# Editing a nanobody against a Streptomyces ATP-grasp protein

The target was an ATP-grasp domain-containing protein from the Streptomyces griseus group, possibly a single domain of it. The nanobody sat across a surface of helices, strands and their connecting loops, using all three CDRs and some framework. Every structure and every effect on binding here came from a computational prediction, and nothing was measured.

Target sequence: MTVLAALLRDSRISWLCGVDALFAAENKLVQYRAAEAIGLRVPATFVCADPDYLAAELGEPFVIKPLGPGNFTDGDGVDRVVHTQAVTAQDLAGADLLGAPFLAQKMLTARSHLRVVTVQERAWAAELNADGLPLDWRRAARAHGSFVRSSRWDSVEQDAVRLAQHLQTGFTCQDWIVDSAGPAFVDLNPGGQWLFLPDNMAAQIADSLASWLRGS

Starting nanobody: QVQLQESGGGLVQAGESLRLSCAASGGTSSIRRMGWFRQAPGKEREFVASINWVTGSTYAMDFVKGRFTISRDNSKNTLYLQMNSLKPEDTAVYYCAARRPSLVDSLYGYESYWGQGTQVTVSS

A model of the two together, with the target as the first chain:
Amino acid sequence: MTVLAALLRDSRISWLCGVDALFAAENKLVQYRAAEAIGLRVPATFVCADPDYLAAELGEPFVIKPLGPGNFTDGDGVDRVVHTQAVTAQDLAGADLLGAPFLAQKMLTARSHLRVVTVQERAWAAELNADGLPLDWRRAARAHGSFVRSSRWDSVEQDAVRLAQHLQTGFTCQDWIVDSAGPAFVDLNPGGQWLFLPDNMAAQIADSLASWLRGS
Amino acid sequence: QVQLQESGGGLVQAGESLRLSCAASGGTSSIRRMGWFRQAPGKEREFVASINWVTGSTYAMDFVKGRFTISRDNSKNTLYLQMNSLKPEDTAVYYCAARRPSLVDSLYGYESYWGQGTQVTVSS
Repeated sequence: MTVLAALLRDSRISWLCGVDALFAAENKLVQYRAAEAIGLRVPATFVCADPDYLAAELGEPFVIKPLGPGNFTDGDGVDRVVHTQAVTAQDLAGADLLGAPFLAQKMLTARSHLRVVTVQERAWAAELNADGLPLDWRRAARAHGSFVRSSRWDSVEQDAVRLAQHLQTGFTCQDWIVDSAGPAFVDLNPGGQWLFLPDNMAAQIADSLASWLRGS
Repeated sequence: QVQLQESGGGLVQAGESLRLSCAASGGTSSIRRMGWFRQAPGKEREFVASINWVTGSTYAMDFVKGRFTISRDNSKNTLYLQMNSLKPEDTAVYYCAARRPSLVDSLYGYESYWGQGTQVTVSS
């Protein structure tokens, strides 16, 4: 059992979740601890806590995100699907999500989203304007094709590399939000998708991956 | 407990410069970020600029970009804000802020610490 599993059994964590949810939570918490250790902004995050406690700590609305496949059976035996969404404590309590694994996060009001790919010491940031997009931009039909390469985020690119190095991963796809206080780290995926990014950016990423795999 | 002491505010004419300082003391080894906020009369406090205390990366809002520079003294626990080409709309109380992880390394986020503020007044 990991340090994360011991923390999830702490008396301040008042619910049980399945092994897959514990593993997913461990990966997210490792990312957030690494980001905190190197001084990155991250939204405040909890794993499956009391709705009133979450409202007090995060403000309302706050964001919930599924930890598992997003499907669960509620207390009445009805199968349901959880999406990334903004909720209040009342919404969450009324949804009867007992037993469903989720992360709860402070809601940031995105001005834009950054997709940052890292390969070894290199990084590429692309930016997507958040105006008119849903909370989870991946749900918008045209969002993937609307990312634009941006040179204005060199400091985010450098910090994204530092995060990847701290986590000892040679390849990452990272999601960041830019709000009224600047960039904040949200997620890192060592197996994330990047082929949807602008063609010259995707080509450079592919070249860097090929070089890394050859040992050059 | 982190304590922050601002200095360097005052009354200046439009177009002039000021340099704000913020000395940090008490438990400073765990500080992860520092920054400047301001609050004009009758307005909500707004973010101005921040620096990652670990990596040195900086960010400043567009309304001050090119005019204000945030920096630190690596040998001291001191944050600076160099404010050039000041305008009357920059008139506000300027607050230093520091952020560190919770003492229990909580999943809940950061503890934030604030200075008492220093008044900057820019006359036309």

Each trial was made on the running best, initially the starting nanobody, and compared with it. All edits were to the binder.

## CDR2 and CDR3 at the target surface

The first trial was p.Val54Pro in CDR2, where the valine rested against target Ile38. The edit likely disfavored complex formation, by a large predicted margin, and no reliable pose emerged. Proline restricts the backbone and lacks an amide hydrogen, so it may have distorted the loop.

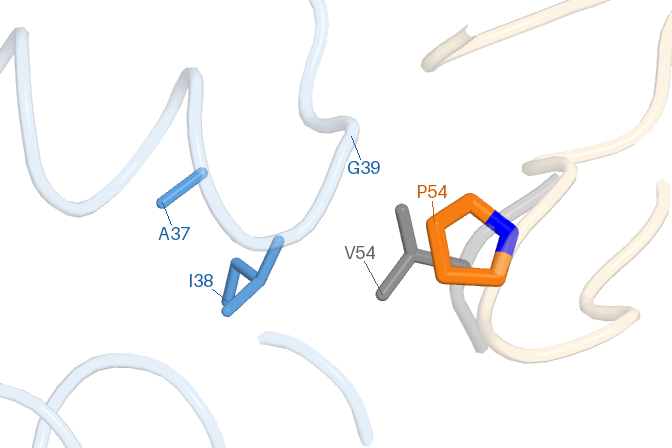
The p.Val54Pro edit near target Ile38 and Gly39, with the old side chain gray, the new one orange and target residues blue. Each close-up shows one of several predicted models, with close polar atoms joined by dashes; the description keeps to bonds found in a majority of the models.

Next, p.Tyr59Leu replaced a CDR2 ring that lay against target Trp153, Gly182 and Pro183. It was expected to weaken binding greatly. The binder could not be placed with confidence, perhaps because leucine offered neither tyrosine's flat face nor its hydroxyl.

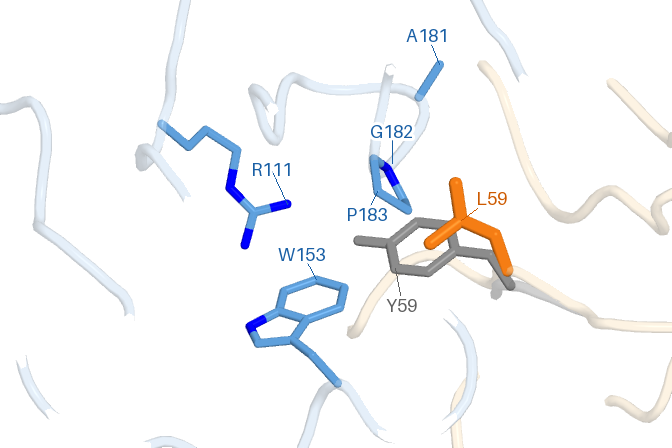
The p.Tyr59Leu edit beside target Trp153, Gly182 and Pro183.

One trial paired p.Ser57Leu in CDR2 with p.Leu107Phe in CDR3. Ser57 had hydrogen-bonded to target Asp159, while Leu107 only grazed target Thr45 and Phe46. The pair came out as a large predicted regression from the running best, with an uncertain pose. Losing the serine's hydrogen bond was a plausible cause, but the two effects could not be separated.

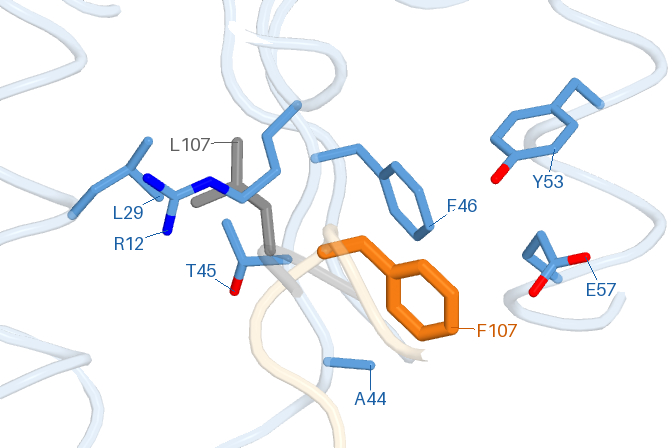
The p.Leu107Phe edit near target Thr45 and Phe46.

In CDR3, p.Tyr108Asp replaced a residue that lightly brushed target Ala44 and Thr45. Introduced into this binder, it was a setback for predicted binding. Asp108 found no stable partner, and although binder Arg99 no longer sat near the like-charged target Arg41, that did not compensate. A short acid apparently suited the position less than an aromatic ring.

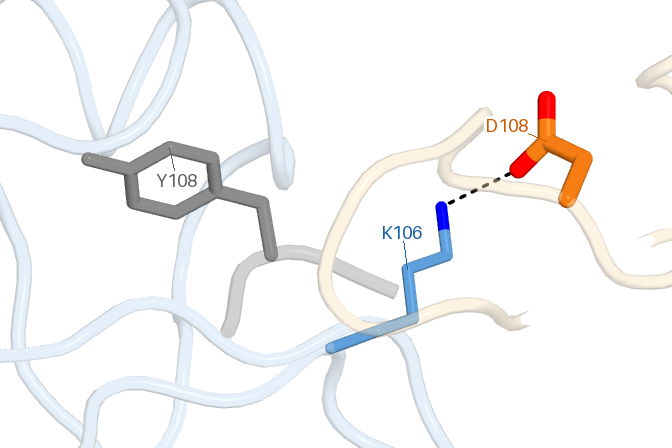
The p.Tyr108Asp edit, shown with target Lys106.

Back in CDR2, p.Val54Ile came with p.Thr55Arg. Val54 had touched target Ile38, and Thr55 had hydrogen-bonded to target Asp159 while leaning on target Arg162. With both edits in the binder, computed affinity fell sharply and no dependable pose remained. The new arginine may have crowded or repelled target Arg162, though the bulkier isoleucine could also have contributed.

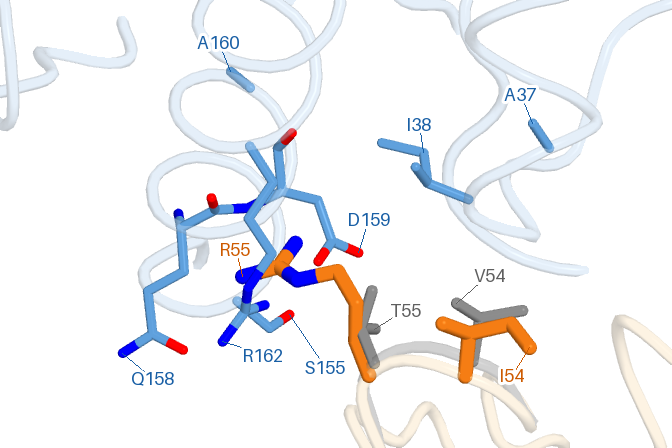
The p.Val54Ile and p.Thr55Arg edits near target Ile38, Asp159 and Arg162.

The p.Ser57Gly edit changed only the serine that bonded to target Asp159. It was predicted to disfavor complex formation strongly, and the binder's placement became unreliable. Glycine has no hydroxyl and loosens the backbone, either of which might explain the result.

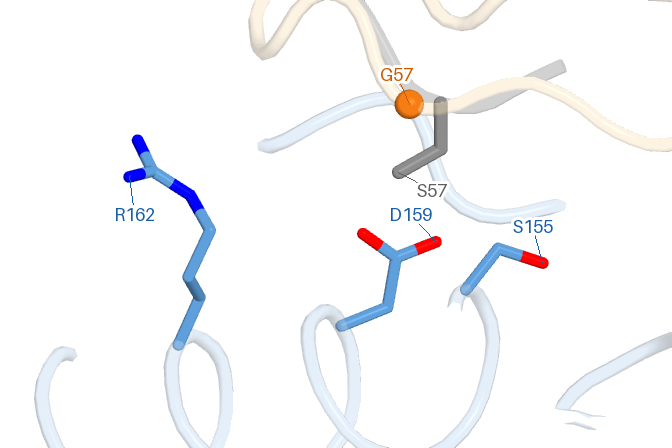
The p.Ser57Gly edit beside target Ser155, Asp159 and Arg162.

With p.Tyr59Ser, a small polar residue replaced the ring contacting target Trp153, Gly182 and Pro183. Binding was expected to be much weaker, and no trustworthy pose was found. Since neither a hydrophobic leucine nor a hydroxyl-bearing serine could stand in, the ring's shape and reach probably mattered.

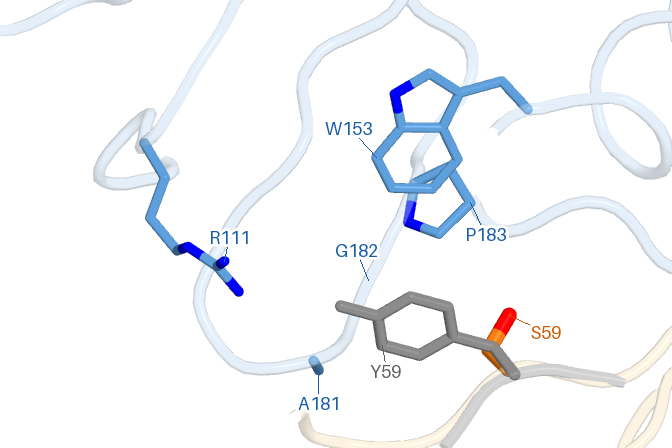
The p.Tyr59Ser edit next to target Trp153, Gly182 and Pro183.

## The target backbone around Gly39

The p.Asn52Leu edit changed a CDR2 residue that hydrogen-bonded to the backbone of target Ile38 and Gly39 and nestled against the latter. The prediction was a steep regression from the running best, without a convincing pose. Leucine is close to asparagine in size but has no polar group, so it may have left that backbone unsatisfied.

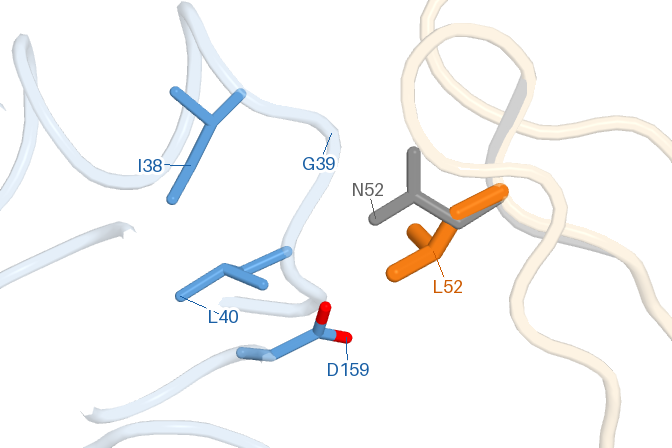
The p.Asn52Leu edit by target Ile38, Gly39 and Leu40.

In CDR1, p.Arg32Gly replaced an arginine that bonded to the backbone of target Glu36 and lay against target Gly39. In this binder it was a major setback for modelled binding, leaving the pose in doubt. Carbonyls at the end of a helix welcome hydrogen-bond donors, and the arginine had presumably supplied one.

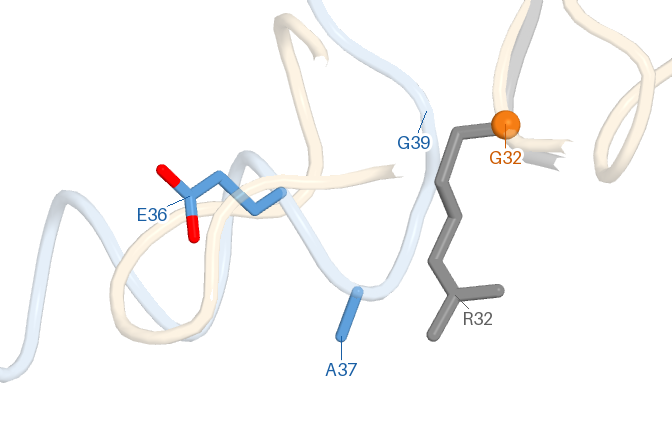
The p.Arg32Gly edit by target Glu36, Ala37 and Gly39.

## The target's Thr45 strand and Asp159 helix

The next trial combined p.Thr58Ile in CDR2 with p.Tyr108Phe in CDR3. Thr58 had made only glancing contact with target Ser155, as had Tyr108 with target Ala44 and Thr45. When both went into the binder, predicted affinity rose greatly, and this became the running best.

The Ile58 backbone hydrogen-bonded to target Ser155. Phe108 settled against target Leu29, Tyr32, Arg33 and Thr45, pairing backbones with Thr45. In the framework, Phe37 reached target Ala181, while Phe47 gained a backbone bond to target Ser180 and contact with target Gly182. Binder Arg33 left target Arg41, and binder Tyr59 left target Trp153 and Gly182. The whole nanobody seemed to have reseated, and neither edit could take the credit alone.

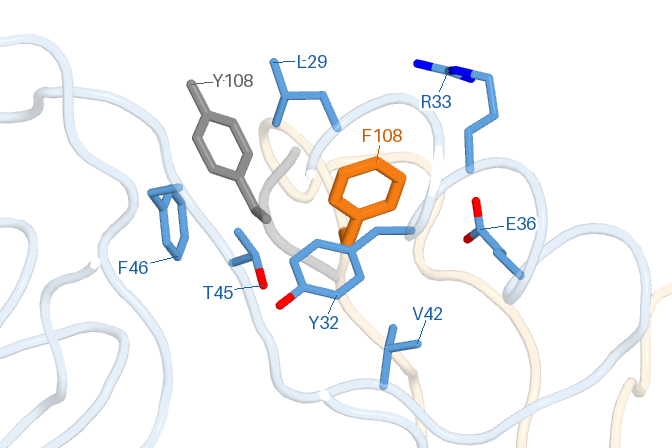
The p.Tyr108Phe edit among target Leu29, Tyr32, Arg33 and Thr45.

On that background, p.Asp105Gly replaced a CDR3 aspartate lying near target Glu57. By prediction it likely favored complex formation, and it was carried forward. Gly105 only skimmed target Phe46 and Tyr53, but target Glu36 gained contact with binder Phe108 and a hydrogen bond from the binder's Gly109 backbone. Relief of repulsion between the two acids was a likely reason, perhaps aided by glycine's flexibility.

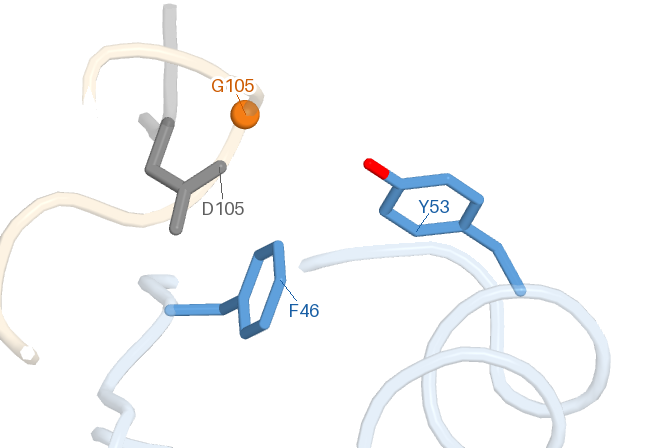
The p.Asp105Gly edit near target Phe46 and Tyr53.

Then came p.Ser57Gln, at a serine that by now hydrogen-bonded to both Asp159 and Arg162 of the target. The edit was expected to weaken binding, so serine stayed. Gln57 lay against target Gln158 and Asp159 without either bond, and binder Asn52 lost its bond to target Gly39. Together with the glycine result, this suggested a need for a hydroxyl held close to the backbone.

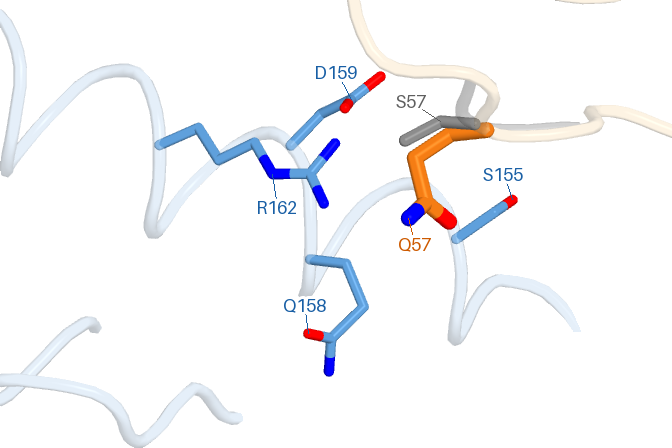
The p.Ser57Gln edit beside target Gln158, Asp159 and Arg162.

The p.Leu107Arg edit changed a CDR3 residue whose backbone now paired with that of target Thr45. It registered as a predicted improvement on the running best and was kept. Arg107 lay against target Phe46 instead. Binder Gly105 gained a backbone bond to target Arg33, binder Tyr110 bonded to the target Gly39 backbone, and binder Arg99 touched target Arg41. Contacts from binder Ser106 to target Phe46 and from binder Phe108 to target Glu36 disappeared. Arginine can lie along an aromatic ring with its charge still solvated, which may have suited this spot.

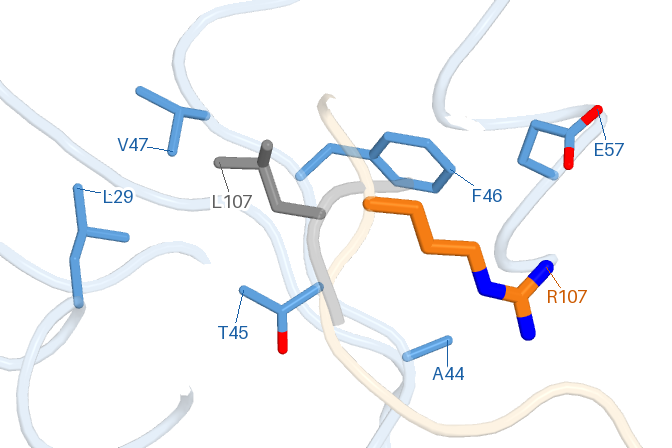
The p.Leu107Arg edit near target Thr45, Phe46 and Glu57.

## Along the target helix carrying Glu36

In CDR1, p.Arg32Asn replaced the arginine bonded to the backbone of target Glu36. Introduced here, it was a setback for computed binding and was dropped. Asn32 kept that bond and touched target Gly39, but binder Arg33 and Val54 both lost their packing on that glycine. Binder Arg99 moved away from target Arg41 and bonded to the target Leu40 backbone. These mixed changes did not clearly explain the result, though arginine's length or charge may have mattered.

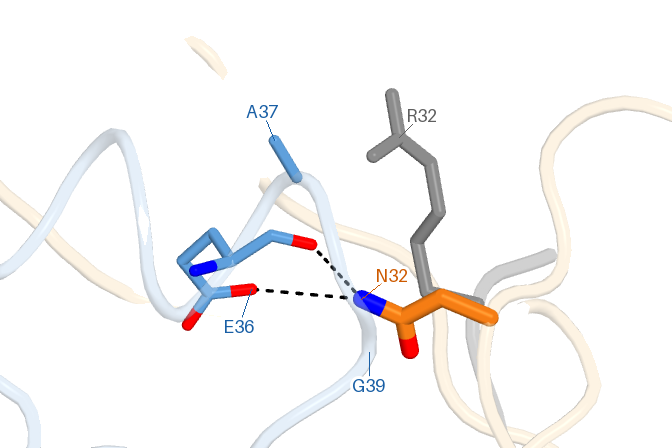
The p.Arg32Asn edit by target Glu36, Ala37 and Gly39.

The p.Phe108Glu edit exchanged the residue that sat against target Leu29, Tyr32, Arg33 and Thr45 and shared a backbone bond with Thr45. Once it was in the binder, predicted affinity fell steeply, so phenylalanine stayed. Glu108 held no lasting contact. Binder Arg33 and Val54 lost packing on target Gly39, as did binder Thr55 on target Ile38, although binder Arg32 regained Gly39. As with aspartate, an acid was probably a poor match for this largely nonpolar contact.

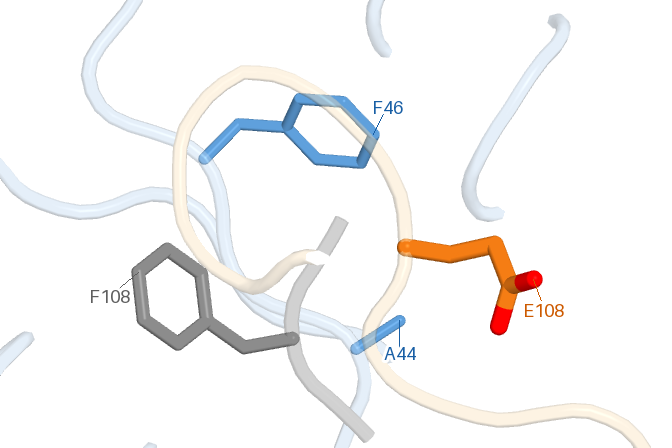
The p.Phe108Glu edit, shown with target Ala44 and Phe46.

With p.Phe108Tyr, the starting residue replaced that same ring on target Leu29, Tyr32, Arg33 and Thr45. It likely left modelled complex formation about unaffected, and the running best stood. Tyr108 made the same contacts, backbone bond included, so the hydroxyl seemed unimportant. This hinted that p.Thr58Ile had mattered in the earlier pair, although it was never tried alone and CDR3 had since changed.

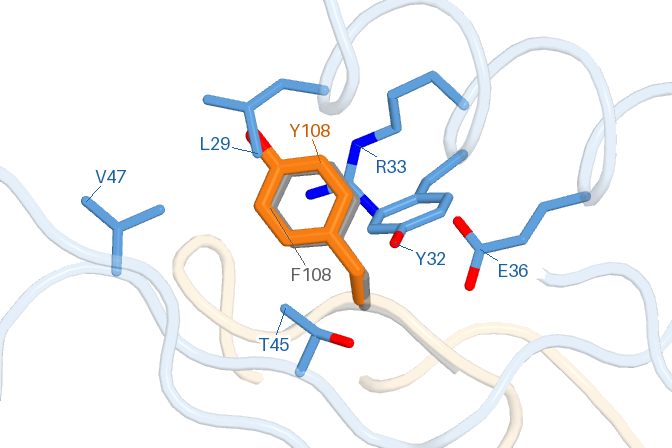
The p.Phe108Tyr edit among target Leu29, Tyr32, Arg33 and Thr45.

## The interface as a whole

The best design carried p.Thr58Ile, p.Asp105Gly, p.Leu107Arg and p.Tyr108Phe. It was predicted to bind far better than the starting nanobody, with a confidently modelled interface.

Final nanobody: QVQLQESGGGLVQAGESLRLSCAASGGTSSIRRMGWFRQAPGKEREFVASINWVTGSIYAMDFVKGRFTISRDNSKNTLYLQMNSLKPEDTAVYYCAARRPSLVGSRFGYESYWGQGTQVTVSS

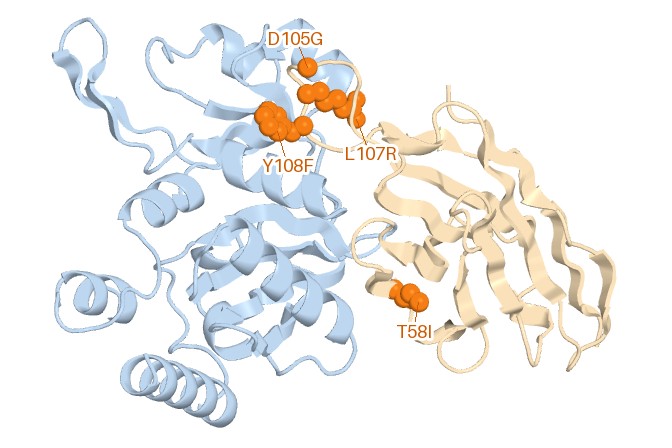
The final complex, with the target pale blue, the binder pale orange and side chains that differ from the start as orange spheres.

The predictions favored hydrogen-bond donors facing the target backbone from Glu36 to Gly39, particularly binder Arg32 and Asn52. Against the target's Asp159 helix they favored small hydroxyl residues, Ser57 and, less certainly, Thr55. Nearby, the preferred binder had Val54, Ile58 and the aromatic Tyr59, which ended up against target Ser155, Val156 and Pro183 and bonded to Asp159. In CDR3 they favored phenylalanine or tyrosine at 108, arginine at 107 against target Phe46, and glycine at 105.

On these predictions, the things to avoid in the binder were acids at 105 or 108, proline at 54, leucine at 52, a shorter residue at 32, loss of the ring at 59, and either removing or enlarging the side chain at 57.